How does a small protein hold on to a surface that is part grease and part charge? The target here, a PRD domain-containing protein from Bacillota, offers phenylalanines, methionines and a proline close beside acidic side chains. A binder must cover the nonpolar groups while accommodating polar ones that would otherwise be surrounded by water.

The target sequence is MQITKIVNNNIVISEDKNHKEVVLMGKGLGFQKHKGDEIKLSQIEKTYVMKDHGMTQRFQEMLTDIPIERVKICNKIIQYAKDTLQKNINDNIYVSLTDHINFAIERVEMGVPFQNPFLWEIKKFYYQEYLIGKVAIGMIEKELKVTLPQDEAAFIALHIVNAELDLDMTEMVSMTKLVNDILKIVDKHFGEQIDKESVFYERFITHLKFFAQRVYIGKEVKSDDTEFQEIIRNKYHECIECVDEIKDYVKKTCNHDITDEELMYLTVHIKRVTTR

The starting design, a 93-residue minibinder, is QSALKYPKNATLADKMYEIVKLPKAYSNGRSEILRRAKRFLGAEISQLKFVGLLANDDGTYRVAVRPKDDDSPKYVAVIDKDGKIIEERVEVK

Predicted starting complex, target first:
């Protein structure tokens, strides 16, 4: 494995045996090295494989000026998230979260902390990721001696969720807003019938997330079979005002005409959360 | 002093989009800001730190950089929404 580019003393670019571009990190890995030099495999501490060359270029440019200890703590945080969530997490998180955490530390150093206006929604809709964000703040304080504001747990959570869903931050903010606003509509119509501490409520929020993904990202929502749809039509009248309000909201805010399939999907899950 | 600025009648959604804009501009401009600060201040990038970040009324951002170890002059840049430097100066303390 030969060096194709030196980023700094600790980071180099190479290719694996399949000619895929890799970013390699390790103490002294690039020190006094040149393009074409062999890489001492025992010095490699982390290997990153990006989805394409453009992502690799963006990552290497960012890493040029970020202290290595910040990169290392971000790797630990991401590994903790992977171990805790047991979900597929896109490797673009190494770029987005490392950039974000470095900026968060720099904001503390400048004395210009951010408040997250989404904090309540993130705690509600992405609670696991929010808890990981709190652990990350603790890890950063312990190892780097930097105290991030608690609102940063919500920002970290959003970067984790982006990597789960392969979204950018603008799409994530929009999708989270849509889920919250639909939930407010449902709560207005049926709030007294909903046990917000139940597993059925958690599943309902998950189904709203899938609906919102279809609206913003175009992910397909599969309908149940025809027999099930006929059963649900008998119950549609109970939900008609709520579902019509959701339909109007989605048209107004997203310029999306809810299909009959999407309408039935919402109705089924509203009935499930209101009857349990 | 806040680095984020909201329109007078900003909704929650407007505020949510603003928390995306500044980090994006900063991230896009950060490396060039450091390179230009190195040139103007005569210090290695590893010896520079960011010391100021403010949103302007016109949607641009003011960013300041100084050497870590003293009250040296600071490099000040104004960047647009894409992180492009549109104004720059050195300020003596």
């Amino acid at each position: 494995m030969q060096i194709t580019k030196i980023v700094n003393n600790n980071i180099v670019i190479s290719e694996d045996k399949n000619h895929k571009e890799v970013v390699l990190m390790g103490k002294g890995l690039g020190f006094q090295k040149h393009k074409g030099d062999e890489i001492k495999l025992s010095q490699i501490e982390k290997t990153y494989v990006m989805k394409d060359h453009g992502m690799t270029q963006r990552f290497q440019e960012m890493l040029t000026d970020i202290p290595i200890e910040r990169v290392k703590i971000c790797n630990k945080i991401i590994q903790y998230a992977k171990d805790t969530l047991q979900k597929n997490i896109n490797d673009n998180i190494y770029v987005s979260l490392t950039d974000h955490i470095n900026f968060a530390i720099e904001r503390v150093e400048m004395g210009v902390p951010f408040q997250n206006p989404f904090l309540w929604e993130i705690k509600k809709f992405y609670y696991q990721e929010y808890l990981i964000g709190k652990v990350a703040i603790g890890m950063i304080e312990k190892e780097l001696k930097v105290t991030l504001p608690q609102d940063e747990a919500a920002f970290i959570a959003l970067h984790i969720v982006n990597a789960e869903l392969d979204l950018d931050m603008t799409e994530m903010v929009s999708m989270t807003k849509l889920v919250n606003d639909i939930l407010k509509i449902v709560d207005k119509h049926f709030g007294e019938q909903i046990d917000k501490e139940s597993v059925f409520y958690e599943r309902f929020i998950t189904h709203l997330k899938f609906f919102a993904q279809r609206v913003y990202i175009g992910k397909e929502v599969k309908s149940d079979d025809t027999e099930f749809q006929e059963i649900i039509r008998n119950k549609y009248h109970e939900c008609i005002e709520c579902v019509d309000e959701i339909k109007d909201y989605v048209k107004k805010t997203c310029n999306h005409d809810i299909t009959d399939e999407e309408l039935m999907y919402l109705t089924v899950h509203i009935k499930r959360v209101t009857t349990r | 002093q806040s680095a984020l600025k909201y329109p007078k009648n900003a909704t929650l959604a407007d505020k949510m989009y603003e928390i995306v804009k500044l980090p994006k501009a900063y991230s896009n401009g950060r490396s060039e800001i450091l390179r230009r600060a190195k040139r103007f201040l005569g210090a290695e990038i590893s010896q520079l730190k960011f010391v100021g970040l403010l949103a302007n009324d016109d949607g641009t951002y003011r960013v300041a950089v100084r050497p870590k170890d003293d009250d040296s002059p600071k490099y000040v840049a104004v960047i647009d929404k894409d992180g492009k430097i549109i104004e720059e100066r050195v300020e003596v303390k």

All structures and binding effects described here are inferred by computation, not observed in experiments. Each design alters the incumbent, the best binder so far, and every replaced residue belongs to the binder.

What follows from Tyr26 to Leu together with Val51 to Arg? Tyr26, on the binder's first helix, lies against target Phe103 and hydrogen-bonds to Glu106, while Val51, on the first strand, grazes target Met110. Predicted binding is greatly reduced, and no reliable complex emerges. Leucine cannot make tyrosine's hydrogen bond, a plausible cause, though the new arginine may also contribute.

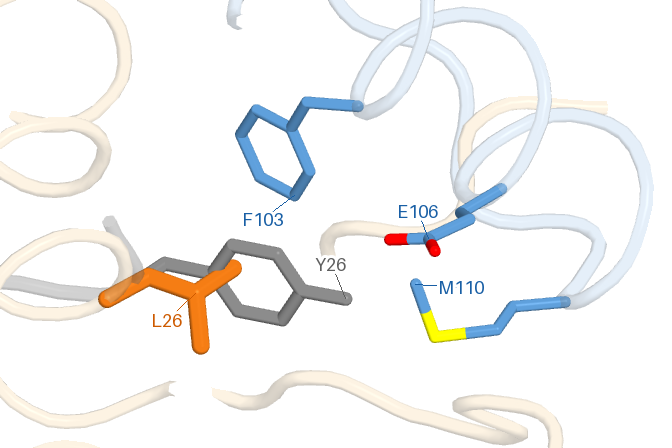
Tyr26 to Leu, overlaid on the earlier pose near target Phe103, Glu106 and Met110, with the old side chain gray, the new one orange and target residues blue. These views use one predicted model apiece and draw its polar contacts as dashes; a bond that most other predictions lack is treated as absent in the text.

How does the starting design respond to Ala3 to Leu with Leu53 to Met? Ala3, in a loop, touches target Val112, and Leu53, on the strand, meets target Phe103 and Met110. Predicted binding is reduced. Met53 keeps those partners, but Leu3 finds no lasting contact and binder Leu22 leaves target Phe103. Either longer side chain might disturb the fit.

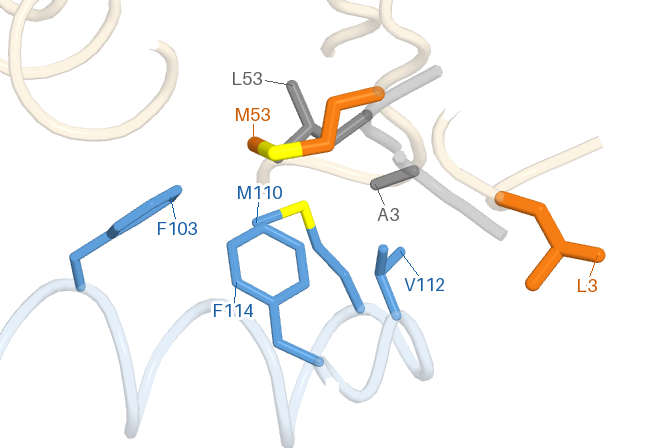
Ala3 to Leu and Leu53 to Met, with target Phe103, Met110, Val112 and Phe114.

What about Tyr17 to Lys with Arg30 to Ala? Both sit on the first helix, where Tyr17 brushes target Thr170 and Ser174 and Arg30 forms a salt bridge with target Glu106. Predicted binding is sharply reduced, leaving the binder's placement uncertain. Losing the salt bridge is the likelier cause, although this pair cannot settle it.

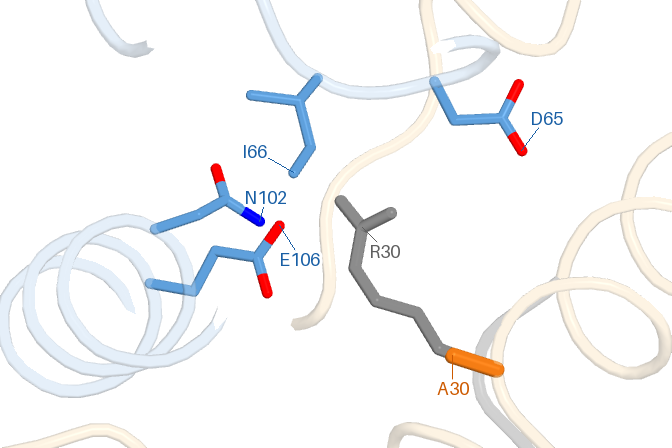
Arg30 to Ala, overlaid on the earlier pose near target Asp65, Asn102 and Glu106.

What does Met16 to Glu do? This helix methionine nestles among target Pro117, Phe118 and Val173. Predicted binding is greatly reduced, with no dependable model of the complex. A carboxylate in this nonpolar patch would probably shed water without gaining a compensating partner.

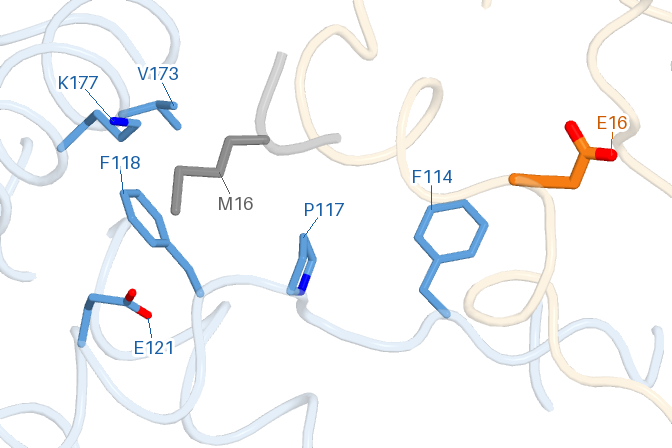
Met16 to Glu, overlaid on the earlier pose near target Pro117, Phe118 and Val173.

Where do Leu12 to Pro and Tyr17 to Arg lead? Leu12, early in the helix, rests on target Pro117, and Tyr17 skims target Thr170 and Ser174. Predicted binding is improved, so the incumbent now carries both replacements. Pro12 touches target Pro117 and Phe118, while Arg17 grazes Val173 and Lys177. Binder Ala13 also gains target Phe118, and binder Met16 gains Phe155. Proline is often tolerated at the start of a helix and may seat this end more snugly, but neither replacement can be credited alone.

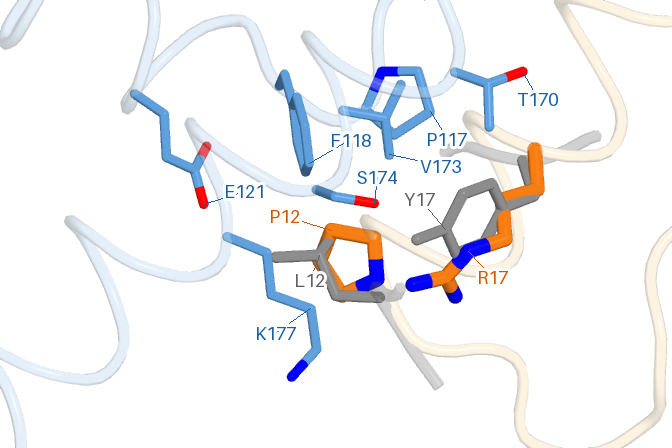
Leu12 to Pro and Tyr17 to Arg, with target Pro117, Phe118, Val173 and Lys177.

What is the effect of Ser31 to Lys? This helix serine hydrogen-bonds to target Asp65. Predicted binding is reduced. Lys31 only brushes target Glu61, Thr64 and Asp65, and binder Leu34 loses its contact with Asp65. A short, well-placed hydroxyl seems to be worth more here than a flexible positive charge near acids.

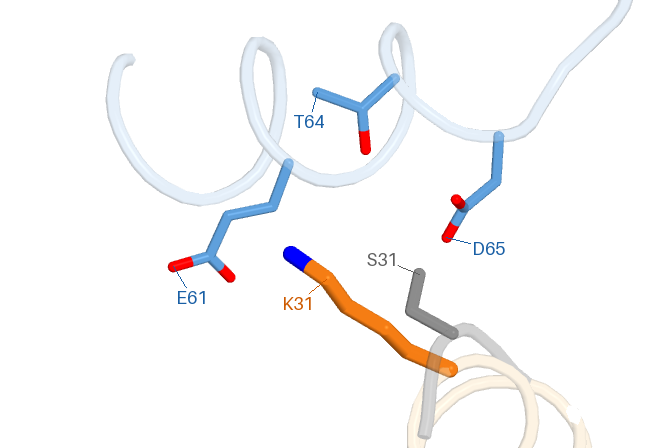
Ser31 to Lys, with target Glu61, Thr64 and Asp65.

How do Ala3 to Gly and Pro23 to Ile fare together? Ala3 touches target Val112, and Pro23, within the helix, meets target Phe103. Predicted binding is much reduced, and the binder cannot be placed with confidence. Glycine may loosen the loop, or branched isoleucine may fit poorly near target Asp99; the two effects cannot be separated.

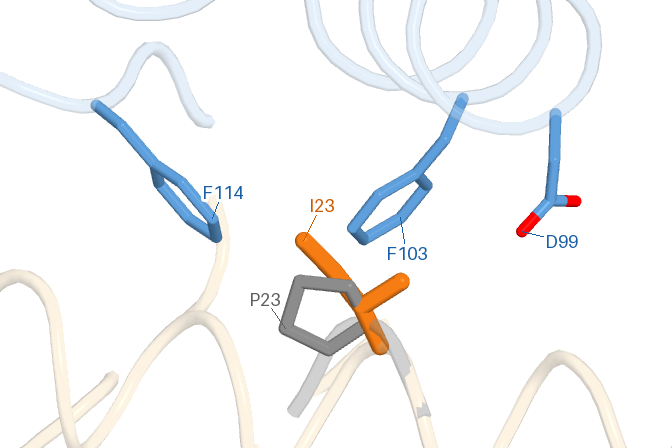
Pro23 to Ile, overlaid on the earlier pose near target Asp99, Phe103 and Phe114.

What comes of Leu22 to Val with Asn28 to Tyr? On the helix, Leu22 contacts target Phe103 and Phe114, whereas Asn28 has no regular partner. Predicted binding is essentially unchanged, and the incumbent stays. Val22 retains both rings, Tyr28 reaches target Arg58, and binder Tyr26 gains Met110, but binder Arg30 now lies near the like charge of target Arg70. These shifts may be minor or may cancel.

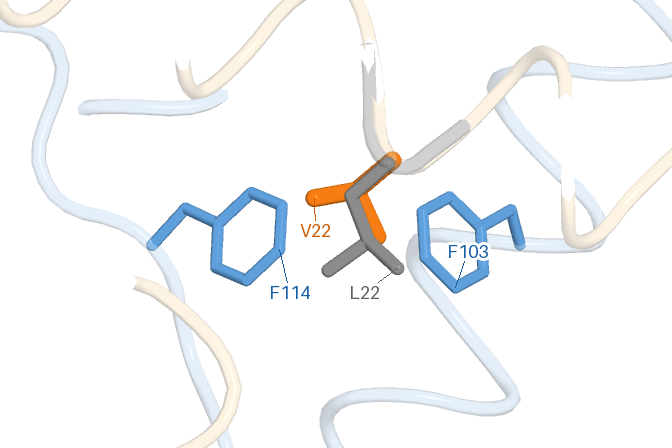
Leu22 to Val, with target Phe103 and Phe114.

What happens with Met16 to Ile? In the incumbent, Met16 touches target Pro117, Phe118, Phe155 and Val173. Predicted binding is greatly reduced. Ile16 keeps Pro117 and Val173 but misses both phenylalanines. Binder Arg17 gains target Thr170, yet binder Pro12, Ala13 and Leu22 lose target Pro117, Phe118 and Phe103, respectively. Taken with the glutamate result, this suggests that the pocket needs both nonpolar character and methionine's flexible reach.

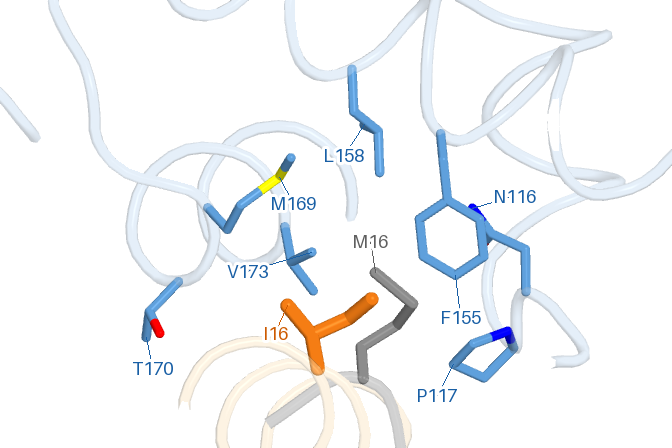
Met16 to Ile, with target Pro117, Phe155 and Val173.

How does Arg30 to Glu play out? Arg30 pairs with target Glu106 and hydrogen-bonds to the backbone of target Asp65. Predicted binding is severely reduced, and no trustworthy arrangement is found. Glutamate can reproduce neither interaction and probably repels the nearby acids. This lone replacement supports the earlier suspicion about alanine at this position.

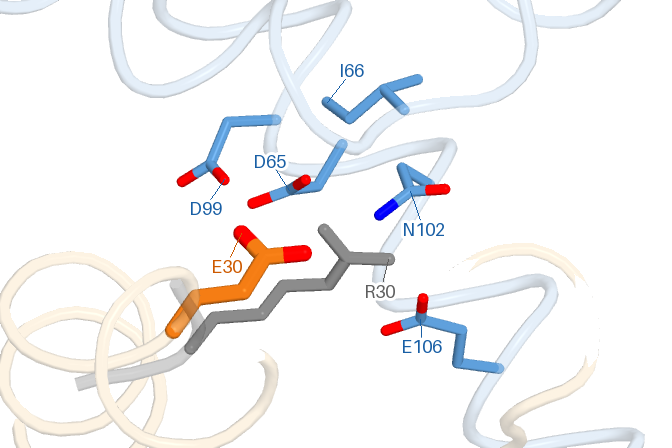
Arg30 to Glu, overlaid on the earlier pose near target Asp65, Asp99 and Glu106.

Does Ile19 to Leu make a difference? This helix residue sits against target Pro117 and Phe155. Predicted binding is about unchanged, so isoleucine is retained. Leu19 adds target Phe114, while binder Ala3 loses Val112 and binder Pro12 loses Pro117. Either isomer apparently covers this nonpolar patch adequately.

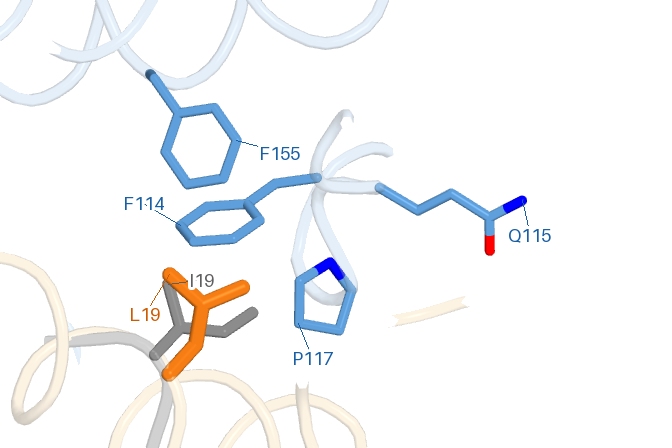
Ile19 to Leu, with target Phe114, Pro117 and Phe155.

What results from Pro12 to Met with Val51 to Met? Pro12 lies against target Pro117 and Phe118, and Val51 lightly touches target Met110. Predicted binding is reduced by a wide margin. Met12 keeps proline's partners, but Met51 has no consistent contact. Binder Arg30 gains some packing against target Glu106, while binder Ala3 loses Val112 and binder Ala13 loses Phe118 and Lys177. Extra bulk at position 12 may lift that end of the helix, though the strand replacement could also be responsible.

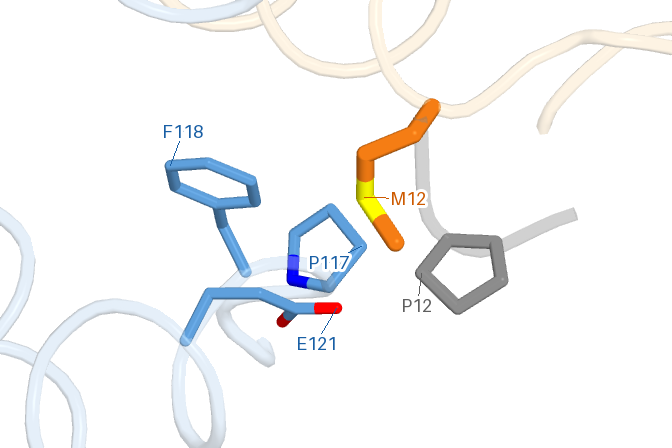
Pro12 to Met, with target Pro117, Phe118 and Glu121.

What does Leu53 to Ile bring? From the strand, Leu53 reaches target Phe103 and Met110. Predicted binding remains roughly unchanged, and leucine stays. Ile53 touches only Met110, so this position's contact with Phe103 seems dispensable, perhaps because the helix also covers that ring.

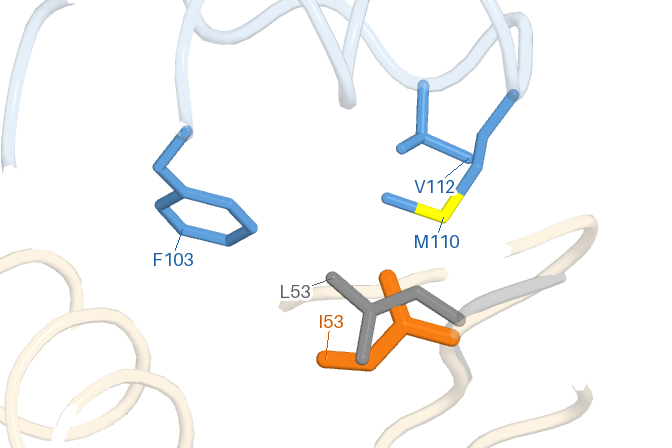
Leu53 to Ile, with target Phe103, Met110 and Val112.

How does the incumbent respond to Phe50 to His? This strand residue lies across target Glu106 and Met110. Predicted binding is greatly reduced. His50 has the same partners, although binder Leu22 loses target Phe103. The contacts hardly explain so large an effect; a smaller, more polar ring may cover the methionine less well or weaken the binder's own packing.

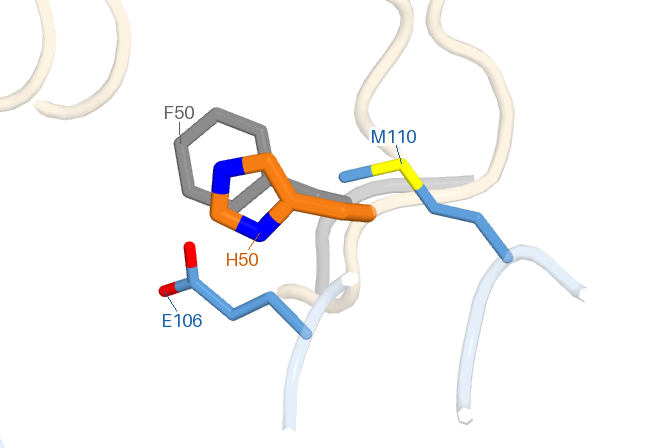
Phe50 to His, with target Glu106 and Met110.

What follows from Leu4 to Asn with Ser27 to Leu? Leu4, in the loop, rests against target Phe114, and Ser27, on the helix, hydrogen-bonds to target Asp99. Predicted binding is sharply reduced, with no convincing bound structure. One replacement puts a polar group beside an aromatic ring and the other puts a hydrocarbon beside a carboxylate, so either mismatch could be responsible.

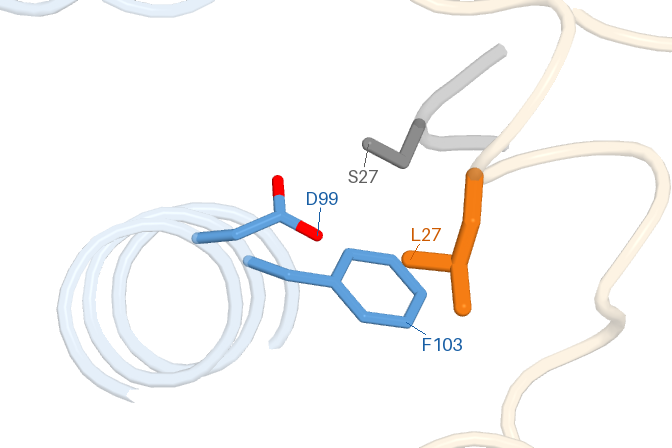
Ser27 to Leu, overlaid on the earlier pose near target Asp99 and Phe103.

What does Pro23 to Gln do? Pro23 meets target Phe103 from the middle of the helix. Predicted binding is improved, and this design becomes the incumbent. Gln23 keeps the Phe103 contact and adds a hydrogen bond to target His100. Binder Arg17 settles against target Val173, although binder Arg30 lies close to the like-charged target Arg70. Glutamine probably suits this spot because its unbranched stem covers the ring while its amide finds a polar partner, which isoleucine could not do.

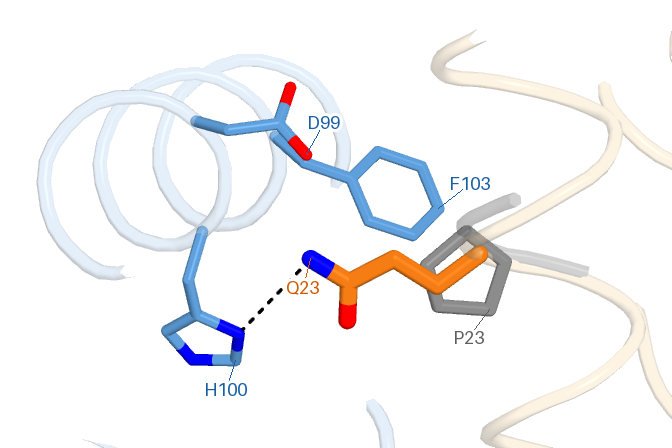
Pro23 to Gln, with target Asp99, His100 and Phe103.

The best design overall therefore carries Leu12 to Pro, Tyr17 to Arg and Pro23 to Gln. Its predicted binding is greatly improved over the start, and its interface is modelled with confidence.

Its sequence is QSALKYPKNATPADKMREIVKLQKAYSNGRSEILRRAKRFLGAEISQLKFVGLLANDDGTYRVAVRPKDDDSPKYVAVIDKDGKIIEERVEVK

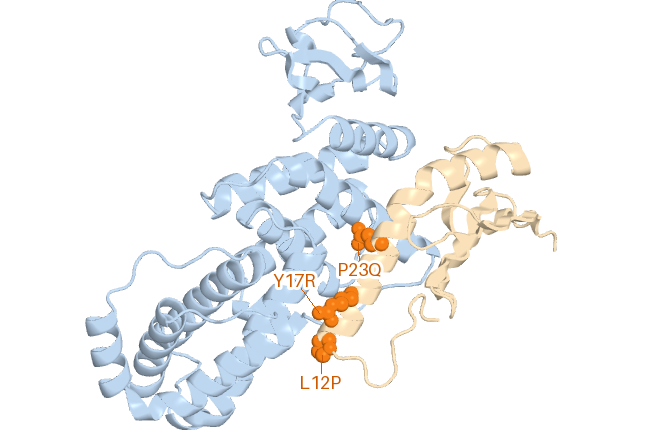
The final complex, with the target pale blue, the binder pale orange and the side chains that differ from the start as orange spheres.

For this target, the predictions favor a helix that matches each patch in turn. The clearest preferences are binder Met16 among target Pro117, Phe118, Phe155 and Val173, and binder Arg30 against target Glu106. They also favor Gln23 beside target His100 and Phe103, small polar Ser31 at target Asp65, and nonpolar, aromatic Phe50 over target Met110. Paired replacements give less certain support to binder Pro12 with Arg17, and to keeping Ala3, Leu4, Tyr26, Ser27 and Val51. Binder positions 19 and 53 accept leucine or isoleucine, and position 22 appears to tolerate valine. The predictions argue against an acid at 16 or 30, a short branched side chain at 16, lysine at 31 and histidine at 50.